The target was a DUF3783 domain-containing protein from Lachnospiraceae, and the sequence used may represent a single domain of it. The binder was a 116-residue nanobody (VHH), numbered sequentially along its chain rather than by an antibody scheme.

Target sequence: MKQNGAVYFYNLNSERGRKIRMLCLTLGLKIRVVDRAQYTEAIGAIAGVPGYSLSGETYKGEGFEDEMLILKGFTGGMLDSFLHGFRKMKIQPVALKAVLTEANCGWNSLELHDELVKEHESMHSQTPSEVTDNKETE

Starting binder sequence: QLQLVESGGGLVQAGGSLRLSCTASGSARYMGWFRQGPGKEREFVAYIRLSSGRTYYADSVKGRFTISRDNAKNTLYLQMNSLKSEDTAVYYCAAQNSLAEGIFVWGKGTRVTVSS

The site on the target comprised helical residues (Leu79, Glu111, Leu112, Glu115, Leu116, Lys118 and Glu119), a stretch of strand (Lys97, Ala98 and Val99) and loop residues (Thr101 through Asn104, Gly106 and Trp107). It thus combined nonpolar side chains with several charged ones, mostly acidic.

Every structure and binding effect described here was predicted by computation, not measured. Each variant added a mutation to the working design, meaning the best design up to that point, and was compared with it.

## Variant 1: L99F

Compared with the starting design, the binder carrying L99F showed a large loss of predicted affinity. Binder Leu99 had rested against target Trp107, Glu115 and Leu116, while its backbone hydrogen-bonded to target Glu119 and to the backbone of target Val99. With phenylalanine, the binder could not be placed reliably. The larger, rigid ring may not have fitted a position so closely held by its backbone.

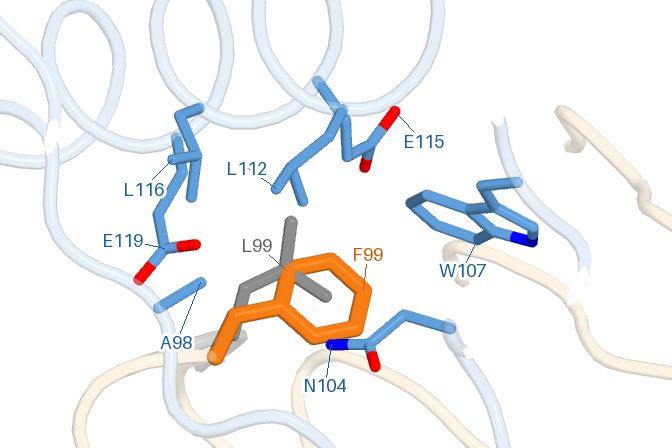
L99F is shown near target Trp107, Glu115 and Leu116, with the old side chain in gray, the new one in orange and target residues in blue. In every panel, a dashed line is a polar contact in that particular model; the text counts only contacts that most of the models share.

## Variant 2: L99E

For L99E, the prediction was greatly weakened binding relative to the working design. No dependable arrangement of the complex emerged. Glutamate would have brought a negative charge beside target Glu115 and Glu119 while withdrawing nonpolar surface from Trp107 and Leu116, and either could have been costly.

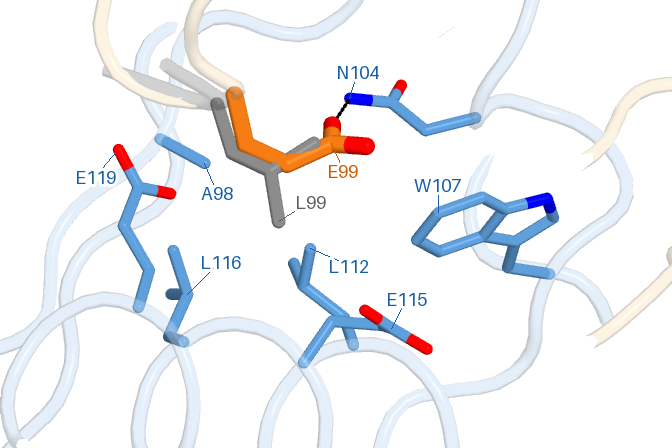
L99E is shown with target Trp107, Glu115, Leu116 and Glu119.

## Variant 3: A100E

A100E amounted to a setback in predicted binding. Binder Ala100 had only grazed the target strand, Leu79 and Glu119, whereas glutamate lay against target Lys97 and formed a salt bridge with it. The added contacts did not explain the decline, although an ion pair does not always repay the cost of stripping water from its charges.

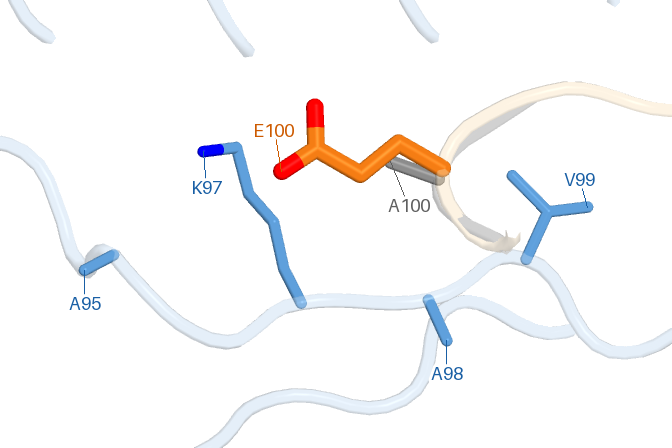
A100E is shown beside target Lys97, Ala98 and Val99.

## Variant 4: Y30K

Y30K was predicted to impair binding severely. Binder Tyr30 had hydrogen-bonded to target Glu119. Lysine could in principle have paired with that acid, yet the variant had no convincing placement on the target. This suggested that a flexible, charged chain was a poor substitute for a ring bearing a hydroxyl.

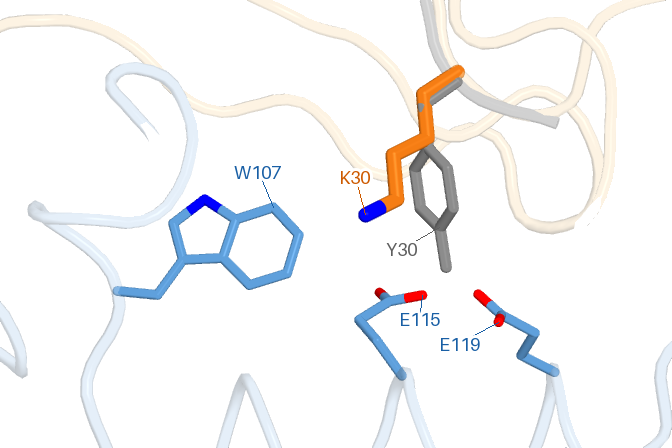
Y30K is overlaid on the earlier design's pose, with target Trp107, Glu115 and Glu119.

## Variant 5: G102A

Within the nanobody's third binding loop, G102A had a neutral influence on predicted binding. Binder Gly102 had made only slight contact with target Thr101, and the new methyl group met target Val99. Elsewhere, binder Arg42 lost its salt bridge to target Glu102, while binder Arg54 was no longer near the like charge of target Lys118. These changes may have offset one another, and glycine stayed.

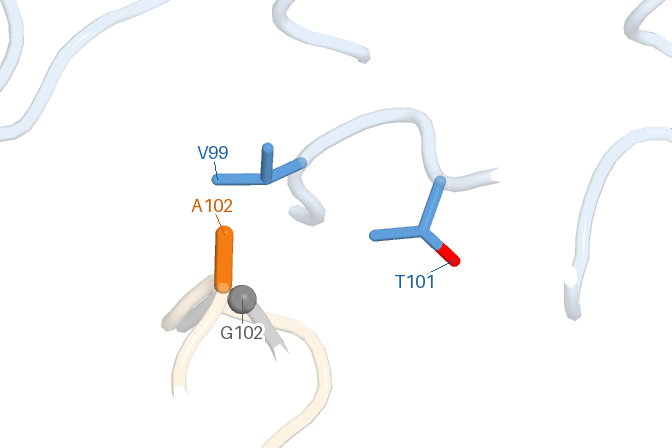
G102A is shown with target Val99 and Thr101.

## Variant 6: S98T

Against the working design, the binder carrying S98T showed essentially no change in computed affinity. Threonine preserved the hydrogen bond from binder Ser98 to target Glu119, so its extra methyl group appeared tolerable. Binder Arg49 also came near the like-charged target Lys118. The mutation was not kept.

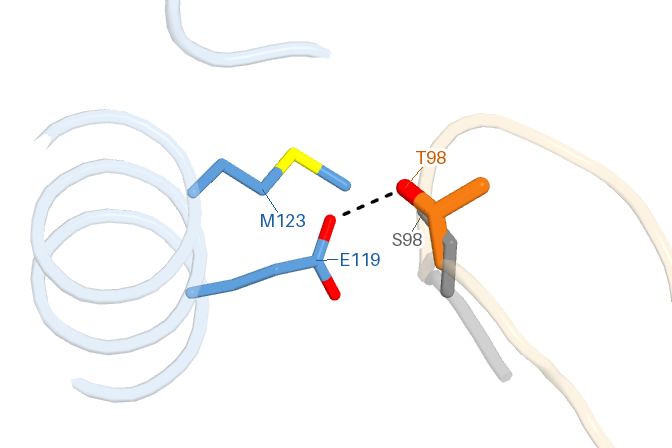
S98T is shown with target Glu119 and Met123.

## Variant 7: A100V

The prediction for A100V was roughly unchanged binding. Valine reached target Lys97, which alanine had scarcely contacted. Binder Arg54, Tyr56 and Phe104 gained packing against target Glu111, Gly106 and Thr101, respectively, but target Glu115 lost its hydrogen bond with binder Tyr56 and its packing with binder Leu99. The exchange looked about even, and alanine remained.

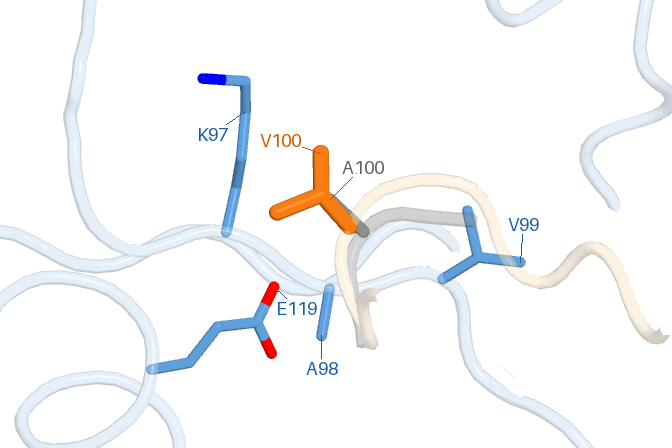
A100V is shown with target Lys97, Ala98, Val99 and Glu119.

## Variant 8: Y30V

Y30V was a step backward in modelled binding. Valine leaned on target Trp107 but could not supply tyrosine's hydrogen bond to target Glu119, and the binder shifted. Binder Arg29 now paired with Glu119, and binder Tyr47 hydrogen-bonded to target Trp107 and the Ala103 backbone. Meanwhile, salt bridges disappeared between binder Arg42 and target Glu102, and between binder Arg54 and target Asp114 and Glu115. Tyrosine had perhaps helped set the binder's orientation.

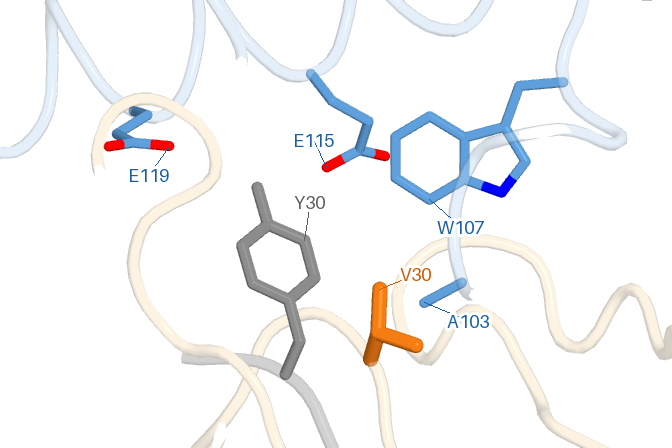
Y30V is shown with target Ala103, Trp107, Glu115 and Glu119.

## Variant 9: R29L

R29L probably improved binding, according to the prediction, and it entered the working design. Binder Arg29 had only brushed target Glu119, Ser122 and Met123, whereas leucine settled against Glu119. Binder Phe104 also gained packing with target Thr101 and Ala103, though binder Leu99 lost its packing with target Glu115. Glutamate has a short hydrocarbon stem as well as a charge, which may explain why a well-placed leucine served better than a loosely engaged arginine.

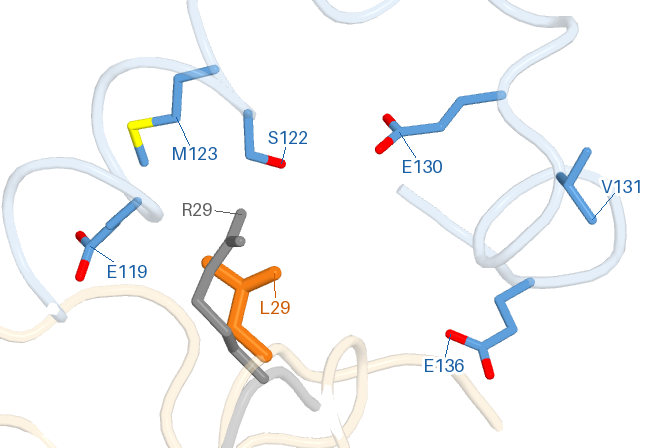
R29L is shown with target Glu119, Ser122 and Met123.

## Variant 10: L99H

In the binder's third binding loop, L99H strongly disfavored predicted binding. Histidine retained the backbone hydrogen bonds and the contact with target Trp107, and added a hydrogen bond to target Asn104, but it lost leucine's packing against target Leu116. Target Glu115 gained contacts with binder Tyr30 and lost packing with binder Tyr56. Together with the phenylalanine and glutamate results, this implied that leucine's aliphatic shape mattered more than an extra polar bond.

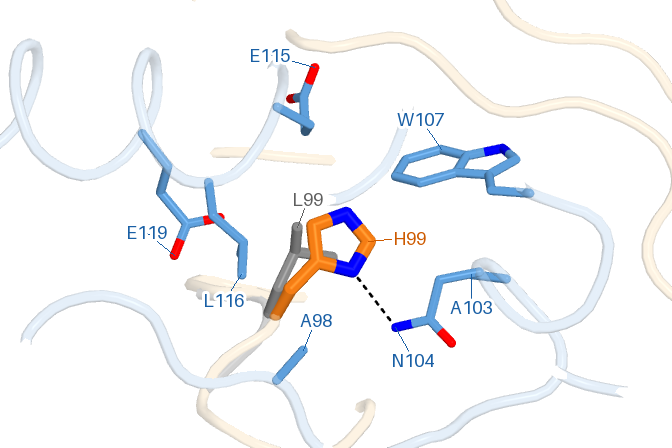
L99H is shown with target Asn104, Trp107, Leu116 and Glu119.

## Variant 11: Y47A

Relative to the working design, the binder carrying Y47A suffered a large drop in predicted affinity. Binder Tyr47, on the framework face just ahead of the second binding loop, had covered target Ala103 and Trp107. The alanine variant yielded no trustworthy model of the complex, plausibly because a methyl group could not fill the space left by the ring.

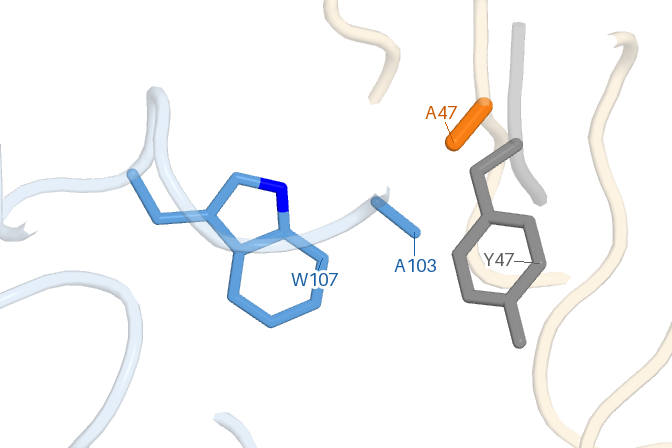
Y47A is shown with target Ala103 and Trp107.

## Variant 12: R49I

For R49I, the prediction was improved binding, and the mutation was carried forward with R29L. Binder Arg49 had formed a salt bridge with target Glu115, lain against target Lys118 and hydrogen-bonded to its backbone. Isoleucine instead nestled against target Trp107 and Glu115, and binder Tyr30 gained packing with both, as well as with target Glu119.

Binder Arg54 lost its salt bridges to target Asp114 and Glu115, and binder Phe34 lost packing with target Ala103. A closer fit around Trp107 apparently outweighed these losses.

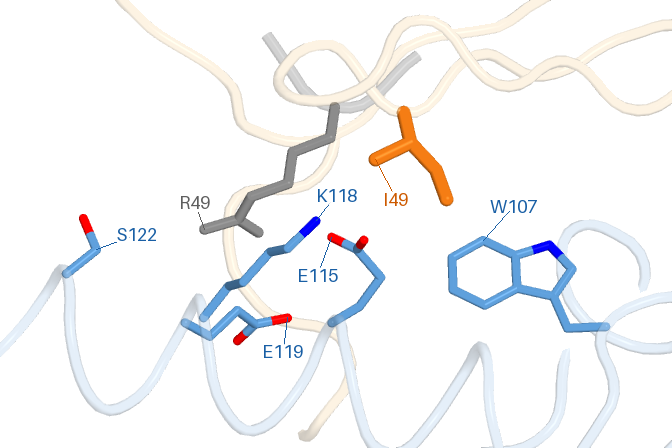
R49I is shown with target Trp107, Glu115 and Lys118.

## Variant 13: Y56E

Y56E was a major setback for computed binding. Binder Tyr56 had rested on target Trp107, and with glutamate the binder's position became uncertain. The likely causes were the loss of a ring against the tryptophan and the arrival of a negative charge near target Glu111.

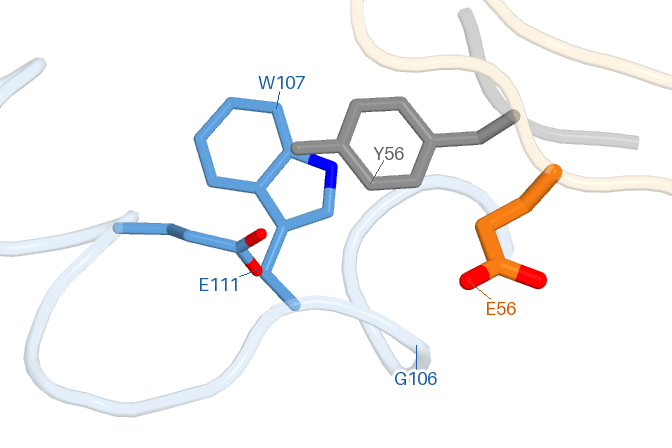
Y56E is shown with target Gly106, Trp107 and Glu111.

## Variant 14: Y47M

Y47M was predicted to impair binding. Methionine reached target Ala103 and Trp107 as tyrosine had, although binder Tyr30 lost its packing against target Glu115. The contacts explained this result only in part. A flexible chain may have supported that surface less well than a flat ring.

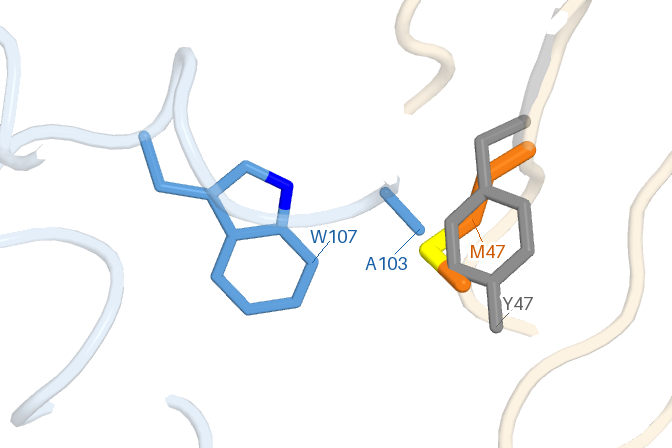
Y47M is shown with target Ala103 and Trp107.

## Variant 15: E101T

At the edge of the binder's contact surface, E101T favored predicted binding and joined the working design. Both glutamate and threonine made only glancing contact with target Leu79 and Val99, so direct contacts did not account for the gain. Binder Ser98 gained a hydrogen bond to target Glu119, while binder Ala100 lost packing with target Lys97. Removing a charge near nonpolar residues, or altering the loop's shape, may have helped.

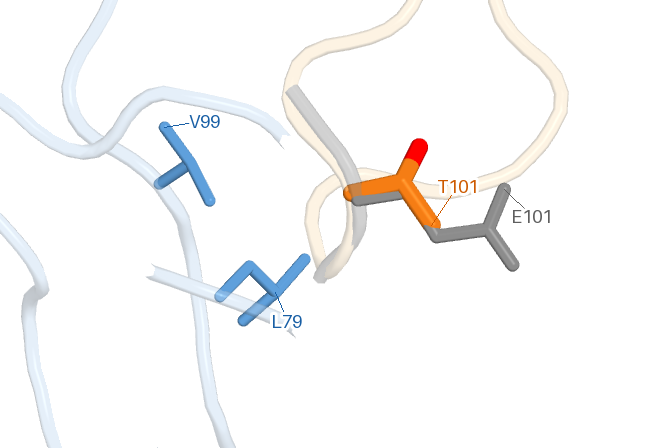
E101T is shown with target Leu79 and Val99.

## Variant 16: Y30R

Compared with the working design, the binder carrying Y30R showed a steep loss of modelled affinity. Binder Tyr30 had lain across target Trp107, Glu115 and Glu119, hydrogen-bonding to the last. Arginine kept the tryptophan contact and formed salt bridges with both acids, but no longer packed against them, and binder Ser98 lost its hydrogen bond to Glu119. As with lysine, complementary charge seemed unable to replace tyrosine's fit.

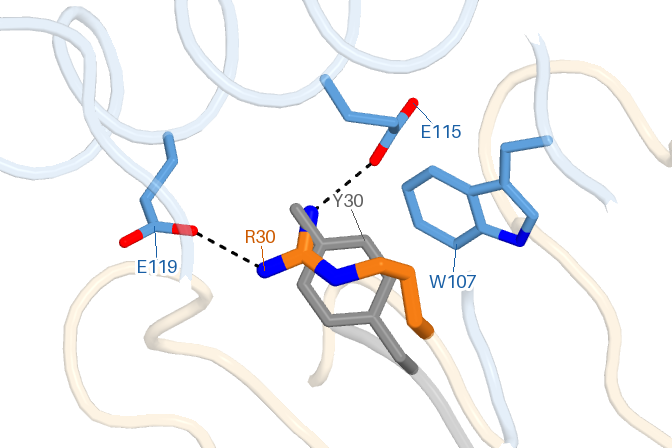
Y30R is shown with target Trp107, Glu115 and Glu119.

## Variant 17: Y47K

The prediction for Y47K was much weaker binding. Where tyrosine had covered target Ala103 and Trp107, lysine left the binder without a credible docking position. A charged group probably suited this nonpolar patch poorly, consistent with the smaller penalty for uncharged methionine.

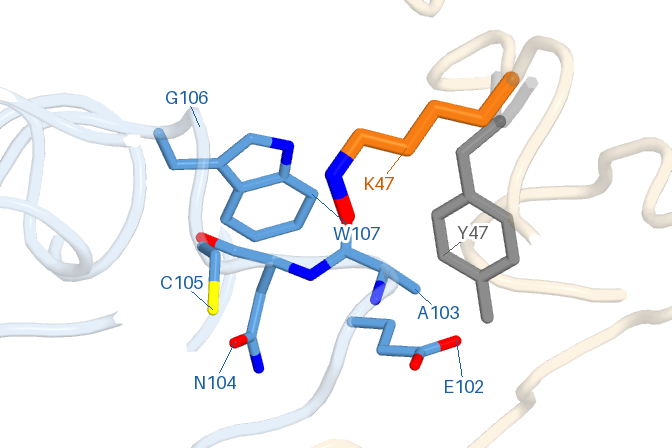
Y47K is shown with the target loop from Glu102 to Trp107.

## The final design and what the target favored

The best design overall carried R29L, R49I and E101T. Its predicted binding was far better than that of the starting design, and its interface was modelled with confidence.

Final binder sequence: QLQLVESGGGLVQAGGSLRLSCTASGSALYMGWFRQGPGKEREFVAYIILSSGRTYYADSVKGRFTISRDNAKNTLYLQMNSLKSEDTAVYYCAAQNSLATGIFVWGKGTRVTVSS

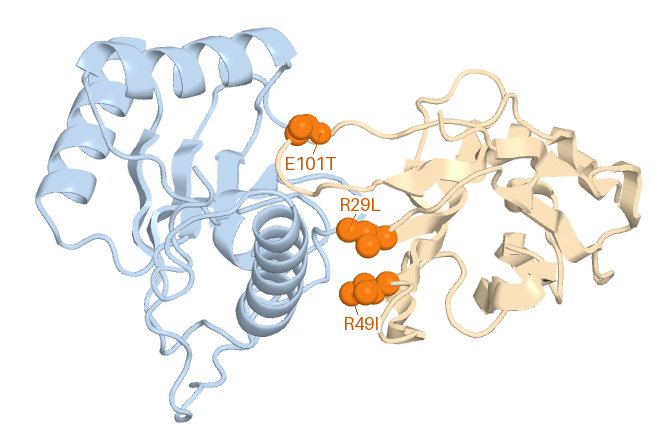
The whole final complex is shown with the target in pale blue, the binder in pale orange and the side chains changed by R29L, R49I and E101T as orange spheres.

The predictions favored surrounding target Trp107 with aromatic and aliphatic side chains, supplied by binder Tyr30, Tyr47, Ile49, Tyr56 and Leu99. Leucine was strongly preferred at binder position 99, where it also reached target Leu116 and made backbone hydrogen bonds to target Val99 and Glu119. Tyrosine outperformed every replacement tried at binder positions 30, 47 and 56, though only glutamate was tried at 56.

Around that core, the predictions favored leucine at binder position 29 and threonine at 101, and tolerated small, uncharged replacements at 98, 100 and 102. In the final model, binder Phe34, Phe44 and Phe104 covered target Thr101 through Ala103. Binder Arg54 and Tyr56 made polar bonds to target Glu111, as did binder Ser51 to target Lys118 and binder Ser98 to target Glu119, but no variant isolated the value of these contacts.

The predictions argued against putting charge at binder positions 30, 47, 56 or 99, glutamate at 100, a ring at 99, or a small side chain at 30 or 47. Despite the site's many acids, they favored close, uncharged packing around target Trp107 over additional salt bridges.